User: The target is a DnaA N-terminal domain-containing protein from Actinomycetota.

Target sequence: MELQEIRNRWNEVLDAVLEVDRVSWLSFFDARLAEFDGTVLTLDFSDARKLSSSHEFSQVRINQHQILTQAIYKVFNIEVRIAEQ

Starting nanobody, numbered sequentially along the chain: EVQLVESGGGLVRAGGSLRLSCAASLRISISDIYLVGWFRQDPGKEREFVAAIFWSSGITSYPDSVKGRFTISKDNARNAVYLQMNNLKPEDTAVYYCAVRLNGATPGDKDVYWGQGTQVTVSS

Structure prediction before any mutation:
């Protein structure tokens, strides 16, 4: 599975996240898909990070990543881990 | 490149109303738009979500802090989006940004574009 294939249907992933949790959907609204190595999908939040204080991984953010990976599994039937840059 | 221009900000008394506009450059195709949103930010704080409209369905979404007071709408012919803000409160004071998320079919392009912002100041 290539990064562009994930990009082509990313709106389906976002819609699946929205069905579960609007807060999680909003957290990933501004994400750009930067890289995919077959296991780790890297998200880029450059604009959000420039305008807000740095937000380190918290329990809330860990839960949001789980919701996102479940949405990706629903759409693509692949298991990924999420990284942020 | 897509350019977004916000307008309609200003100074208004608490309880008043403003209507913000977000217009895109002529380089965005209507079929490329997934969603348009409004966000706001005070200096030194995180950007806060205010409103979104899904382009194809027309479905809207708002946080509880503005629900019932703010309304997002679109004008397909002008490729523009509006935010009607009623019953404004001092805590609504912020710079308001519009953003467009495009369908992500093109490699290497940005998925989200942001405007420069328009100041809204609500005096008590």
């Amino acid at each position: 599975m290539e990064l562009q294939e994930i990009r082509n249907r990313w709106n389906e992933v976002l819609d699946a996240v929205l069905e579960v949790d609007r807060v999680s959907w909003l957290s990933f609204f501004d994400a750009r898909l930067a890289e995919f190595d077959g296991t780790v999908l890297t998200l880029d939040f450059s604009d959000a990070r420039k305008l807000s204080s740095s937000h380190e991984f918290s329990q809330v953010r860990i839960n949001q990543h789980q919701i996102l990976t479940q949405a990706i599994y629903k759409v693509f039937n692949i298991e990924v881990r999420i990284a942020e840059q | 490149e897509v350019q977004l221009v916000e307008s309609g900000g200003g100074l208004v008394r608490a309880g008043g109303s403003l209507r913000l506009s977000c217009a895109a450059s002529l380089r965005i195709s209507i079929s490329d738009i997934y969603l348009v949103g409004w966000f706001r930010q005070d200096p030194g704080k995180e950007r806060e979500f205010v409103a979104a409209i899904f382009w194809s369905s027309g479905i809207t979404s708002y946080p509880d802090s503005v629900k019932g007071r703010f309304t997002i709408s679109k004008d397909n012919a002008r490729n523009a989006v509006y935010l009607q803000m009623n019953n404004l409160k001092p805590e609504d004071t912020a710079v308001y940004y519009c953003a467009v998320r495009l369908n992500g079919a093109t490699p290497g392009d940005k998925d989200v574009y942001w405007g420069q912002g328009t100041q809204v100041t609500v005096s008590s």

All structures and effects on binding here are computed predictions, not measurements.

Consider G104L in the nanobody's CDR3, where Gly104 grazes target Arg7 and Asn8. Does it raise, lower, or preserve predicted binding?

Model: It roughly preserves it. Leu104 finds no lasting contact with the target, so the added hydrophobic bulk seems to go unused. The starting design remains the parent.

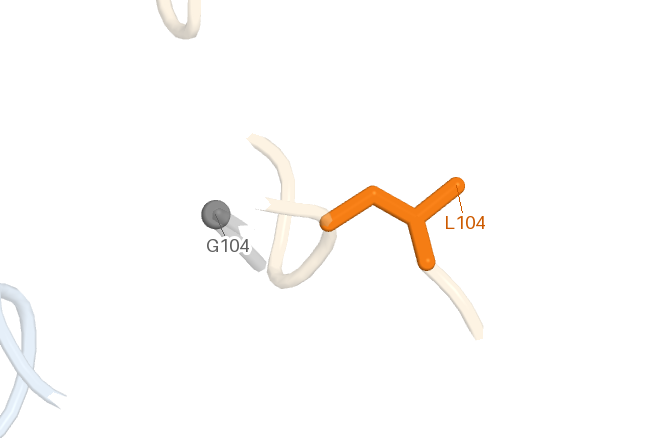
G104L, with the old binder overlaid on the new pose, the old side chain gray and the new one orange; target residues, blue in close-ups, are too distant to appear. In every panel, a dashed line is a polar contact in that particular model; the text goes by what most predictions agree on, which may be fewer bonds.

User: Next come Y34F, F54Y and S61A. In CDR1, Tyr34 rests against target Asn11 and Asp15 and hydrogen-bonds to Asp15. In CDR2, Phe54 lies against target Leu18 and Trp25, and Ser61 brushes target Arg22. Say whether these raise predicted binding.

Model: They don't; they lower it, and the nanobody can no longer be placed reliably. Phenylalanine lacks the hydroxyl Tyr34 offers target Asp15, a plausible cause, though the three mutations can't be separated.

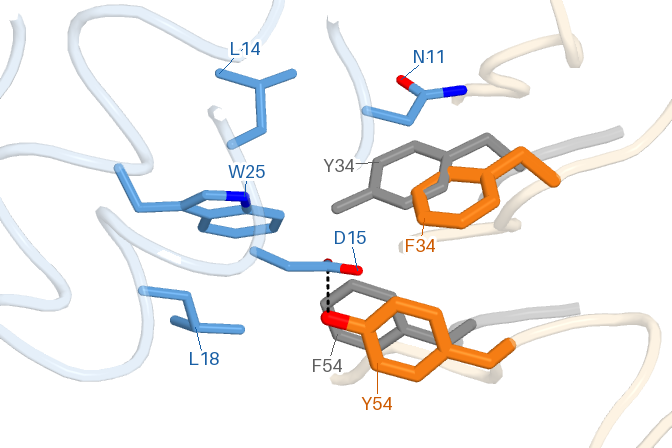
Y34F and F54Y with target Asn11, Asp15, Leu18 and Trp25.

User: Y34T and F54M replace those same rings, while N103G removes a CDR3 side chain that hydrogen-bonds to target Asn11. Keep or toss, going by predicted binding?

Model: Toss; it worsens, with no dependable binding mode. Threonine has a hydroxyl but is probably too short to reach target Asp15. Losing the ring at 54 or the amide at 103 could also matter.

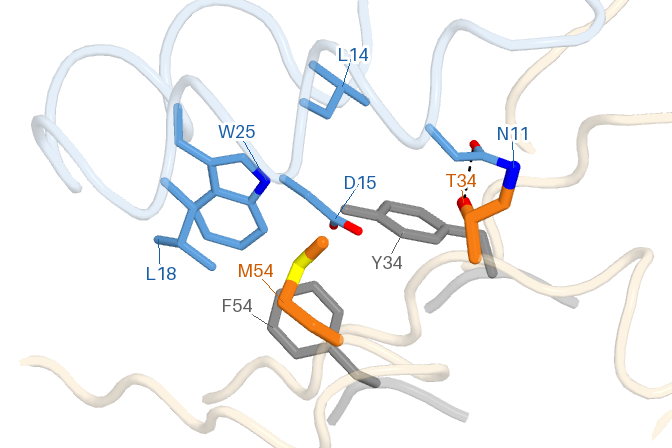
Y34T and F54M with target Asn11, Asp15, Leu18 and Trp25.

User: Another variant combines Y34I, G104N and A105H. Tyr34 bonds to target Asp15, Gly104 skims target Arg7 and Asn8, and Ala105 skims target Gln4 and Asn8. Would swapping the parent for it improve predicted binding?

Model: No, it's a setback, and the pose becomes uncertain. Isoleucine's side chain cannot hydrogen-bond to target Asp15, though the larger CDR3 residues may share the blame.

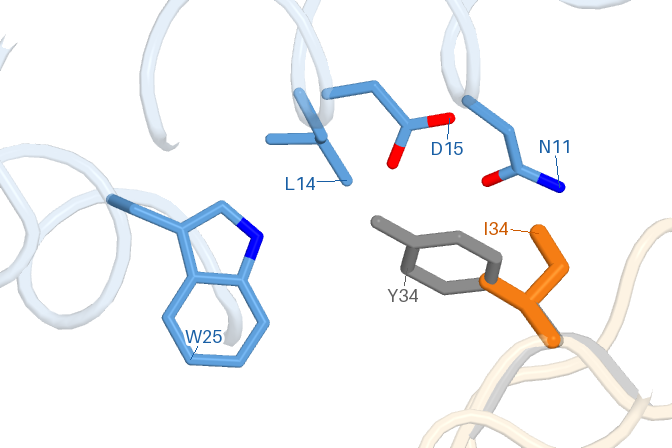
Y34I, overlaid on the parent's pose, with target Asn11, Leu14, Asp15 and Trp25.

User: Consider Y34L, F54Y and D111N. Besides changing the two rings, this neutralizes Asp111 in CDR3, which lightly touches target Ala31, Arg32 and Leu33. Does predicted binding rise, fall, or hold?

Model: It falls, with no trustworthy pose to inspect. Every losing variant so far replaces Tyr34, which casts suspicion on that change and leaves its companions hard to judge.

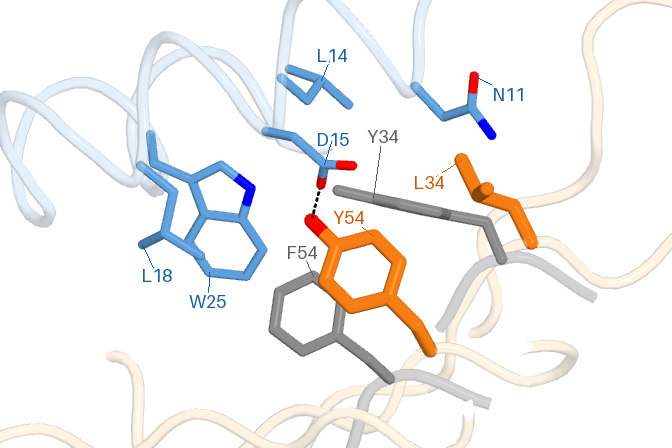
Y34L and F54Y with target Asn11, Asp15, Leu18 and Trp25.

User: In CDR3, Gly108 just reaches target Arg7, and Val112 sits against target Asp30. Say whether G108Y with V112K raises predicted binding.

Model: It doesn't; it lowers it, and the docking is unresolved. Lysine might seem suited to an aspartate, but it gives up valine's compact contact, and tyrosine may crowd a loop that needs glycine's flexibility. Either could be responsible.

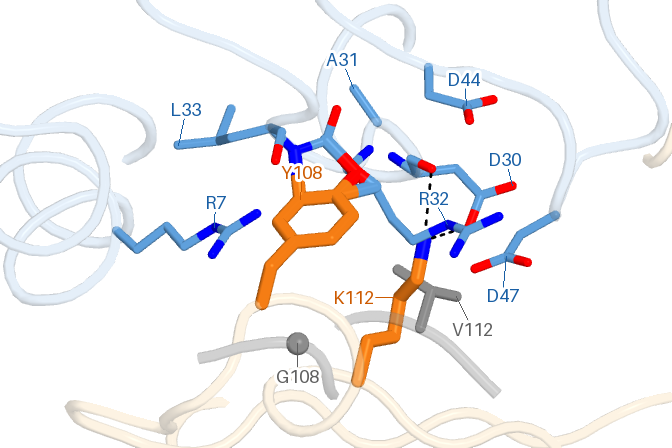
V112K and G108Y with target residues including Arg7, Asp30 and Arg32.

User: D111Y alone replaces the aspartate at the edge of target Ala31, Arg32 and Leu33. Keep or toss?

Model: Either; predicted binding is about the same, so the parent stays. Tyr111 only grazes target Arg7. The nanobody's framework residues Phe39 and Trp114 gain contact with target Leu51, while Trp114 loses its packing against target Asp30. These shifts may cancel out.

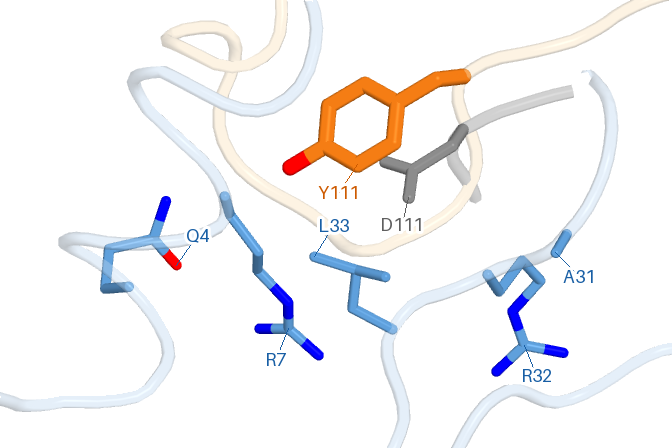
D111Y with target Gln4, Arg7, Ala31, Arg32 and Leu33.

User: Now Y34K, R101N and G108V. Tyr34 bonds to target Asp15, and Gly108 brushes target Arg7. Arg101 in CDR3 lies along target Leu14 and Phe29 and hydrogen-bonds to the backbone of Phe29 and Ala31. Would this variant be a predicted improvement?

Model: No, a setback, without a settled pose. Asparagine probably cannot match arginine's reach, and lysine offers target Asp15 a charge but no ring. No one mutation can be singled out.

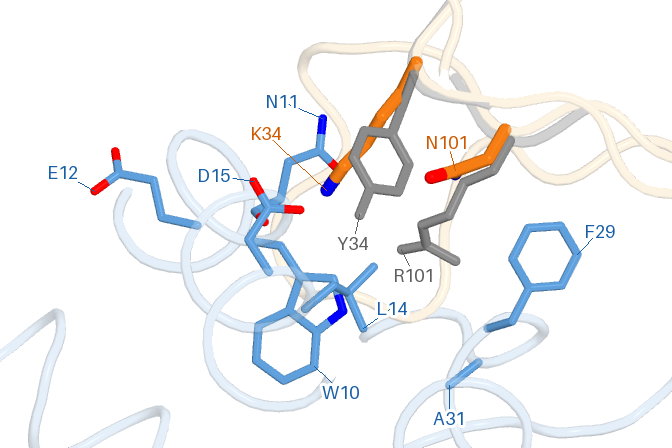
R101N and Y34K, overlaid on the parent's pose, with target Asn11, Leu14, Asp15, Phe29 and Ala31.

User: Consider S61N and P107E. Ser61 makes slight contact with target Arg22, and Pro107 in CDR3 leans on target Gln4. Do they raise, lower, or preserve predicted binding?

Model: They raise it, and this variant becomes the parent. Asn61 hydrogen-bonds to target Arg22, Glu107 has no stable partner, and the nanobody's Asp109 gains a salt bridge to target Arg32. The longer amide may reach better than serine, and removing proline may let CDR3 resettle, but the credit can't be divided.

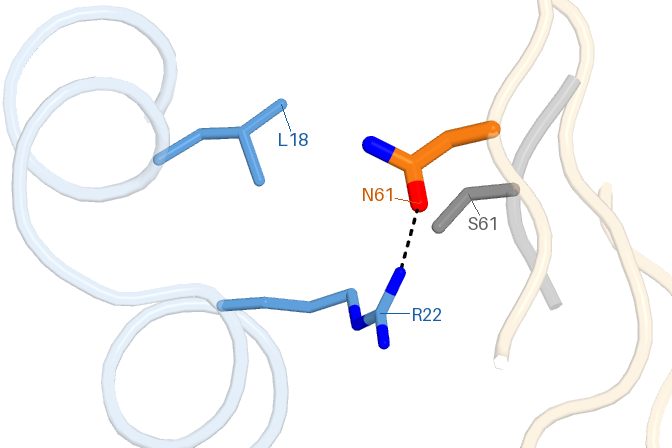
S61N with target Leu18 and Arg22.

User: Leu35 in CDR1 nestles against target Trp25 and Phe29. Say whether L35Y raises predicted binding.

Model: It doesn't; it lowers it, and the model loses confidence in the placement. This aromatic patch seems to suit a compact hydrophobic side chain, with tyrosine probably too large or too polar at its tip.

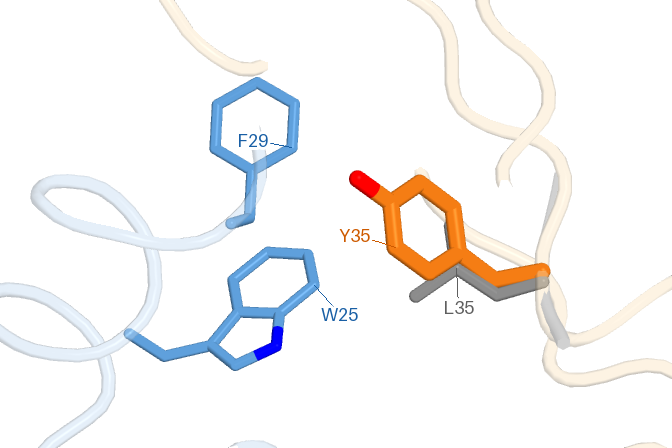
L35Y with target Trp25 and Phe29.

User: Y34L now comes alone, replacing the tyrosine that contacts target Asn11 and bonds to Asp15. Keep or toss?

Model: Toss; predicted binding worsens sharply, and no reliable pose remains. This isolates position 34: hydrophobic bulk is not enough. The likely need is a ring against the target helix with a hydroxyl positioned for Asp15, which would fit the earlier losses too.

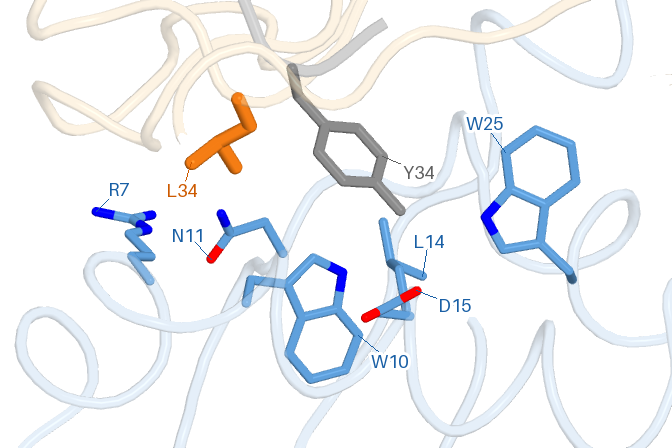
Y34L with target residues including Asn11, Leu14 and Asp15.

User: Asn61 hydrogen-bonds to target Arg22. Would swapping the parent for the N61D variant improve predicted binding?

Model: No, it's a lateral change, and Asn61 stays. Asp61 forms a salt bridge with target Arg22, and the nanobody's Arg47 forms another with target Asp30. The cost of drawing charges out of water may offset their attraction.

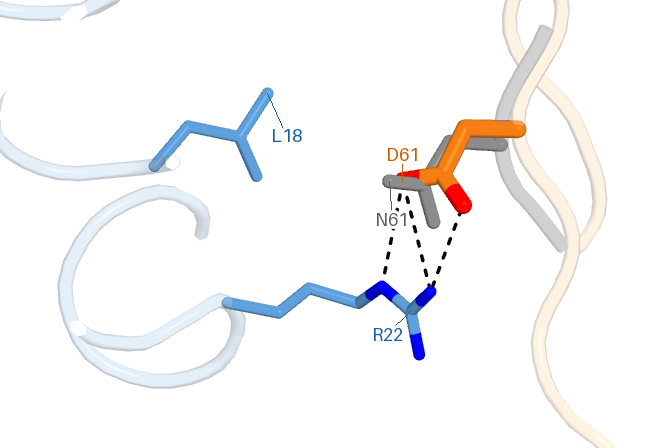
N61D with target Leu18 and Arg22.

User: Consider N103L. In this parent, Asn103 only brushes target Asn11. Does predicted binding rise, fall, or hold?

Model: It falls, so Asn103 stays. Leu103 brushes the same residue, and the contacts don't explain the loss. A polar side chain may simply suit these surroundings better.

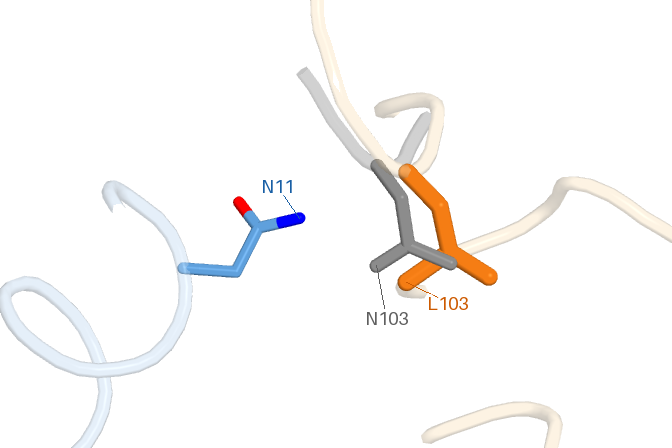
N103L with target Asn11.

User: Leu102 in CDR3 hydrogen-bonds to target Asn11 through its backbone. Say whether L102T raises predicted binding.

Model: It doesn't; binding is flat in the prediction, and the parent is unchanged. Thr102 keeps the bond, though the nanobody's Ala99 loses contact with target Phe29. A bond made by the backbone probably leaves some freedom in the side chain.

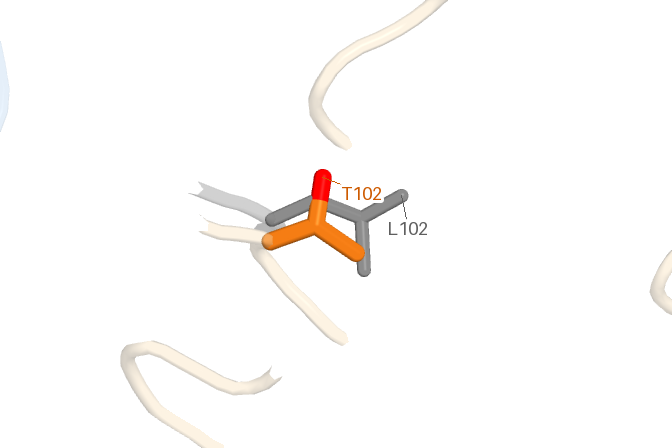
L102T, with no target residue near enough to be drawn.

User: F54Y on its own adds a hydroxyl to the ring lying against target Leu18 and Trp25. Keep or toss?

Model: Keep; predicted binding improves, making this the parent. Tyr54 now rests against target Asp15 and hydrogen-bonds to it, likely the key gain, since that carboxylate can accept bonds from both tyrosines. The nanobody's Phe39 also meets target Trp25, and its Arg47 pairs with target Asp30. Earlier losing variants with F54Y also lacked Tyr34, which may have masked the benefit.

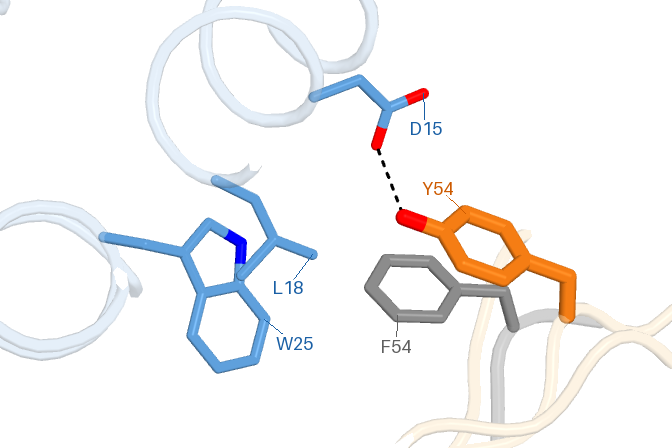
F54Y with target Asp15, Leu18 and Trp25.

User: Take L35Q, R101W and L102I. Leu35 contacts target Phe29. Arg101 lies along target Leu14 and Phe29, bonding to Asn11 and the Phe29 backbone, and Leu102's backbone also bonds to target Asn11. Would this variant improve predicted binding?

Model: No, it's a large setback, with no credible pose. Glutamine puts a polar group against an aromatic patch, and tryptophan is unlikely to reproduce arginine's hydrogen bonds. Both are suspects, but neither is isolated.

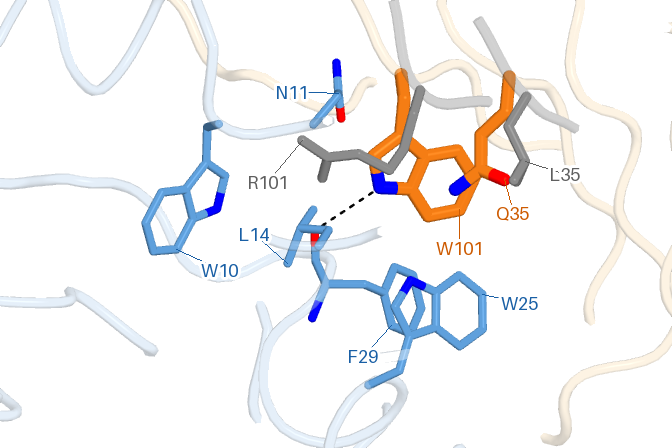
R101W and L35Q with target Asn11, Leu14, Trp25 and Phe29.

User: Consider Y34T with K110F. Tyr34 still contacts target Asn11 and Asp15, while Lys110 in CDR3 has no regular target partner. Do they raise, lower, or preserve predicted binding?

Model: They lower it greatly, leaving the placement in doubt. Losing Tyr34 could account for that by itself, so this round says little about phenylalanine at 110.

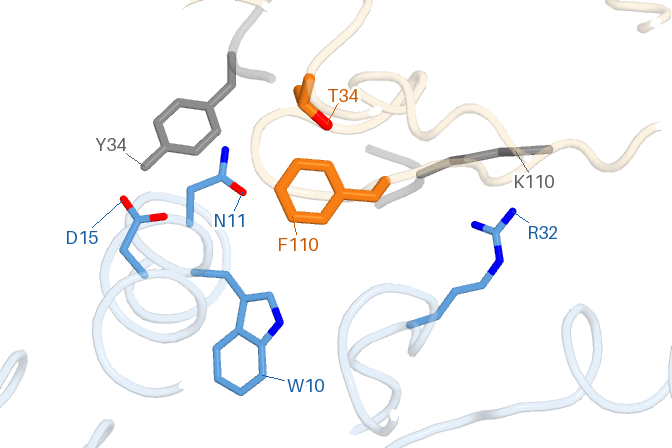
K110F and Y34T with target Trp10, Asn11, Asp15 and Arg32.

User: Tyr34 bonds to target Asp15, and Gly104 skims target Arg7, Asn8 and Asn11. Asp109 lies against target Arg7 and forms salt bridges with it and Arg32. Say whether Y34F, G104A and D109S together raise predicted binding.

Model: They don't; they lower it steeply, and no pose is convincing. The variant removes both the hydroxyl for target Asp15 and the charge pairing with two arginines. Either loss could be costly, and the alanine's effect is unknown.

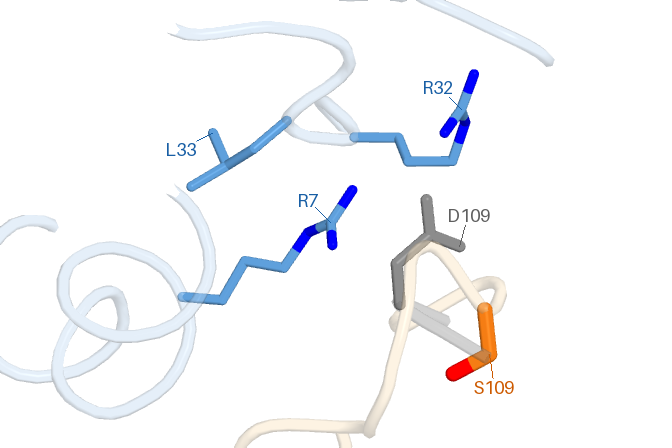
D109S with target Arg7, Arg32 and Leu33.

User: E107A, K110Y and D111S replace three charged CDR3 residues, none in steady contact with the target. Keep or toss?

Model: Keep; predicted binding improves, and this becomes the parent. Tyr110 settles against target Arg32, while Ala107 and Ser111 stay free of lasting contacts. An aromatic ring suits arginine better than a like-charged lysine does, which may explain the gain, although the other two mutations could contribute.

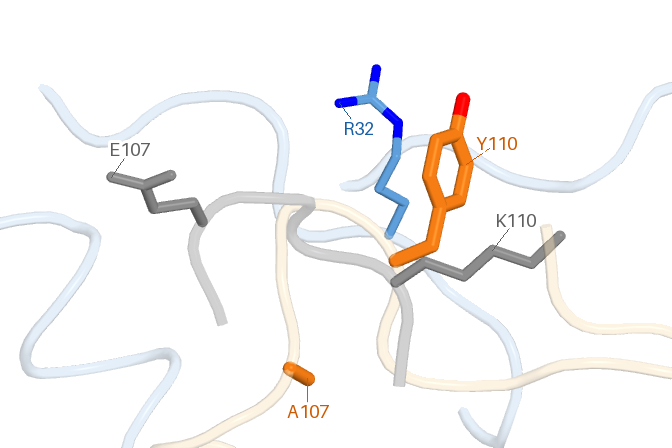
K110Y and E107A with target Arg32.

User: Which design comes out best, and what does this target want from a binder?

Model: That last variant is best, with a confidently modelled interface and far better predicted binding than the start. Relative to the start, it carries F54Y, S61N, P107A, K110Y and D111S.

Final sequence: EVQLVESGGGLVRAGGSLRLSCAASLRISISDIYLVGWFRQDPGKEREFVAAIYWSSGITNYPDSVKGRFTISKDNARNAVYLQMNNLKPEDTAVYYCAVRLNGATAGDYSVYWGQGTQVTVSS

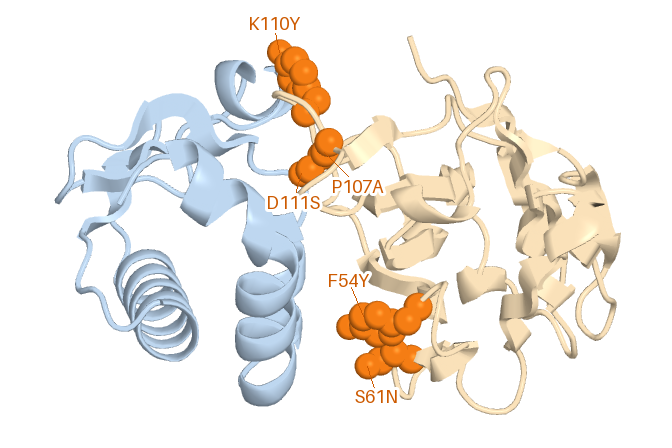
The final complex, with the target pale blue, the nanobody pale orange and side chains that differ from the start as orange spheres.

The predictions favor two tyrosines, at nanobody positions 34 and 54, hydrogen-bonding to target Asp15. These are the clearest preferences, since each is supported by a single mutation.

They also favor hydrophobic cover for target Trp25, Leu26 and Phe29, supplied by the nanobody's Leu35 and framework Phe39 and Phe49, with Val112 and Trp114 against target Phe29 and Asp30. The nanobody's Arg101 spans target Asn11, Leu14 and Phe29, combining a long nonpolar stem with hydrogen bonds, while the backbone at 102 also bonds to target Asn11.

The target's arginines appear to want acidic, polar or aromatic partners: asparagine or aspartate at 61 for Arg22, Asp109 for Arg7 and Arg32, and Tyr110 against Arg32. The evidence for 101, 109, 110 and 112 is less direct, coming from contacts and combined mutations.

The predictions argue against replacing Tyr34, putting tyrosine at 35, or putting leucine at 103. Extra bulk at 104 or 111 brings no predicted gain, and neither does turning the hydrogen bond at 61 into a salt bridge.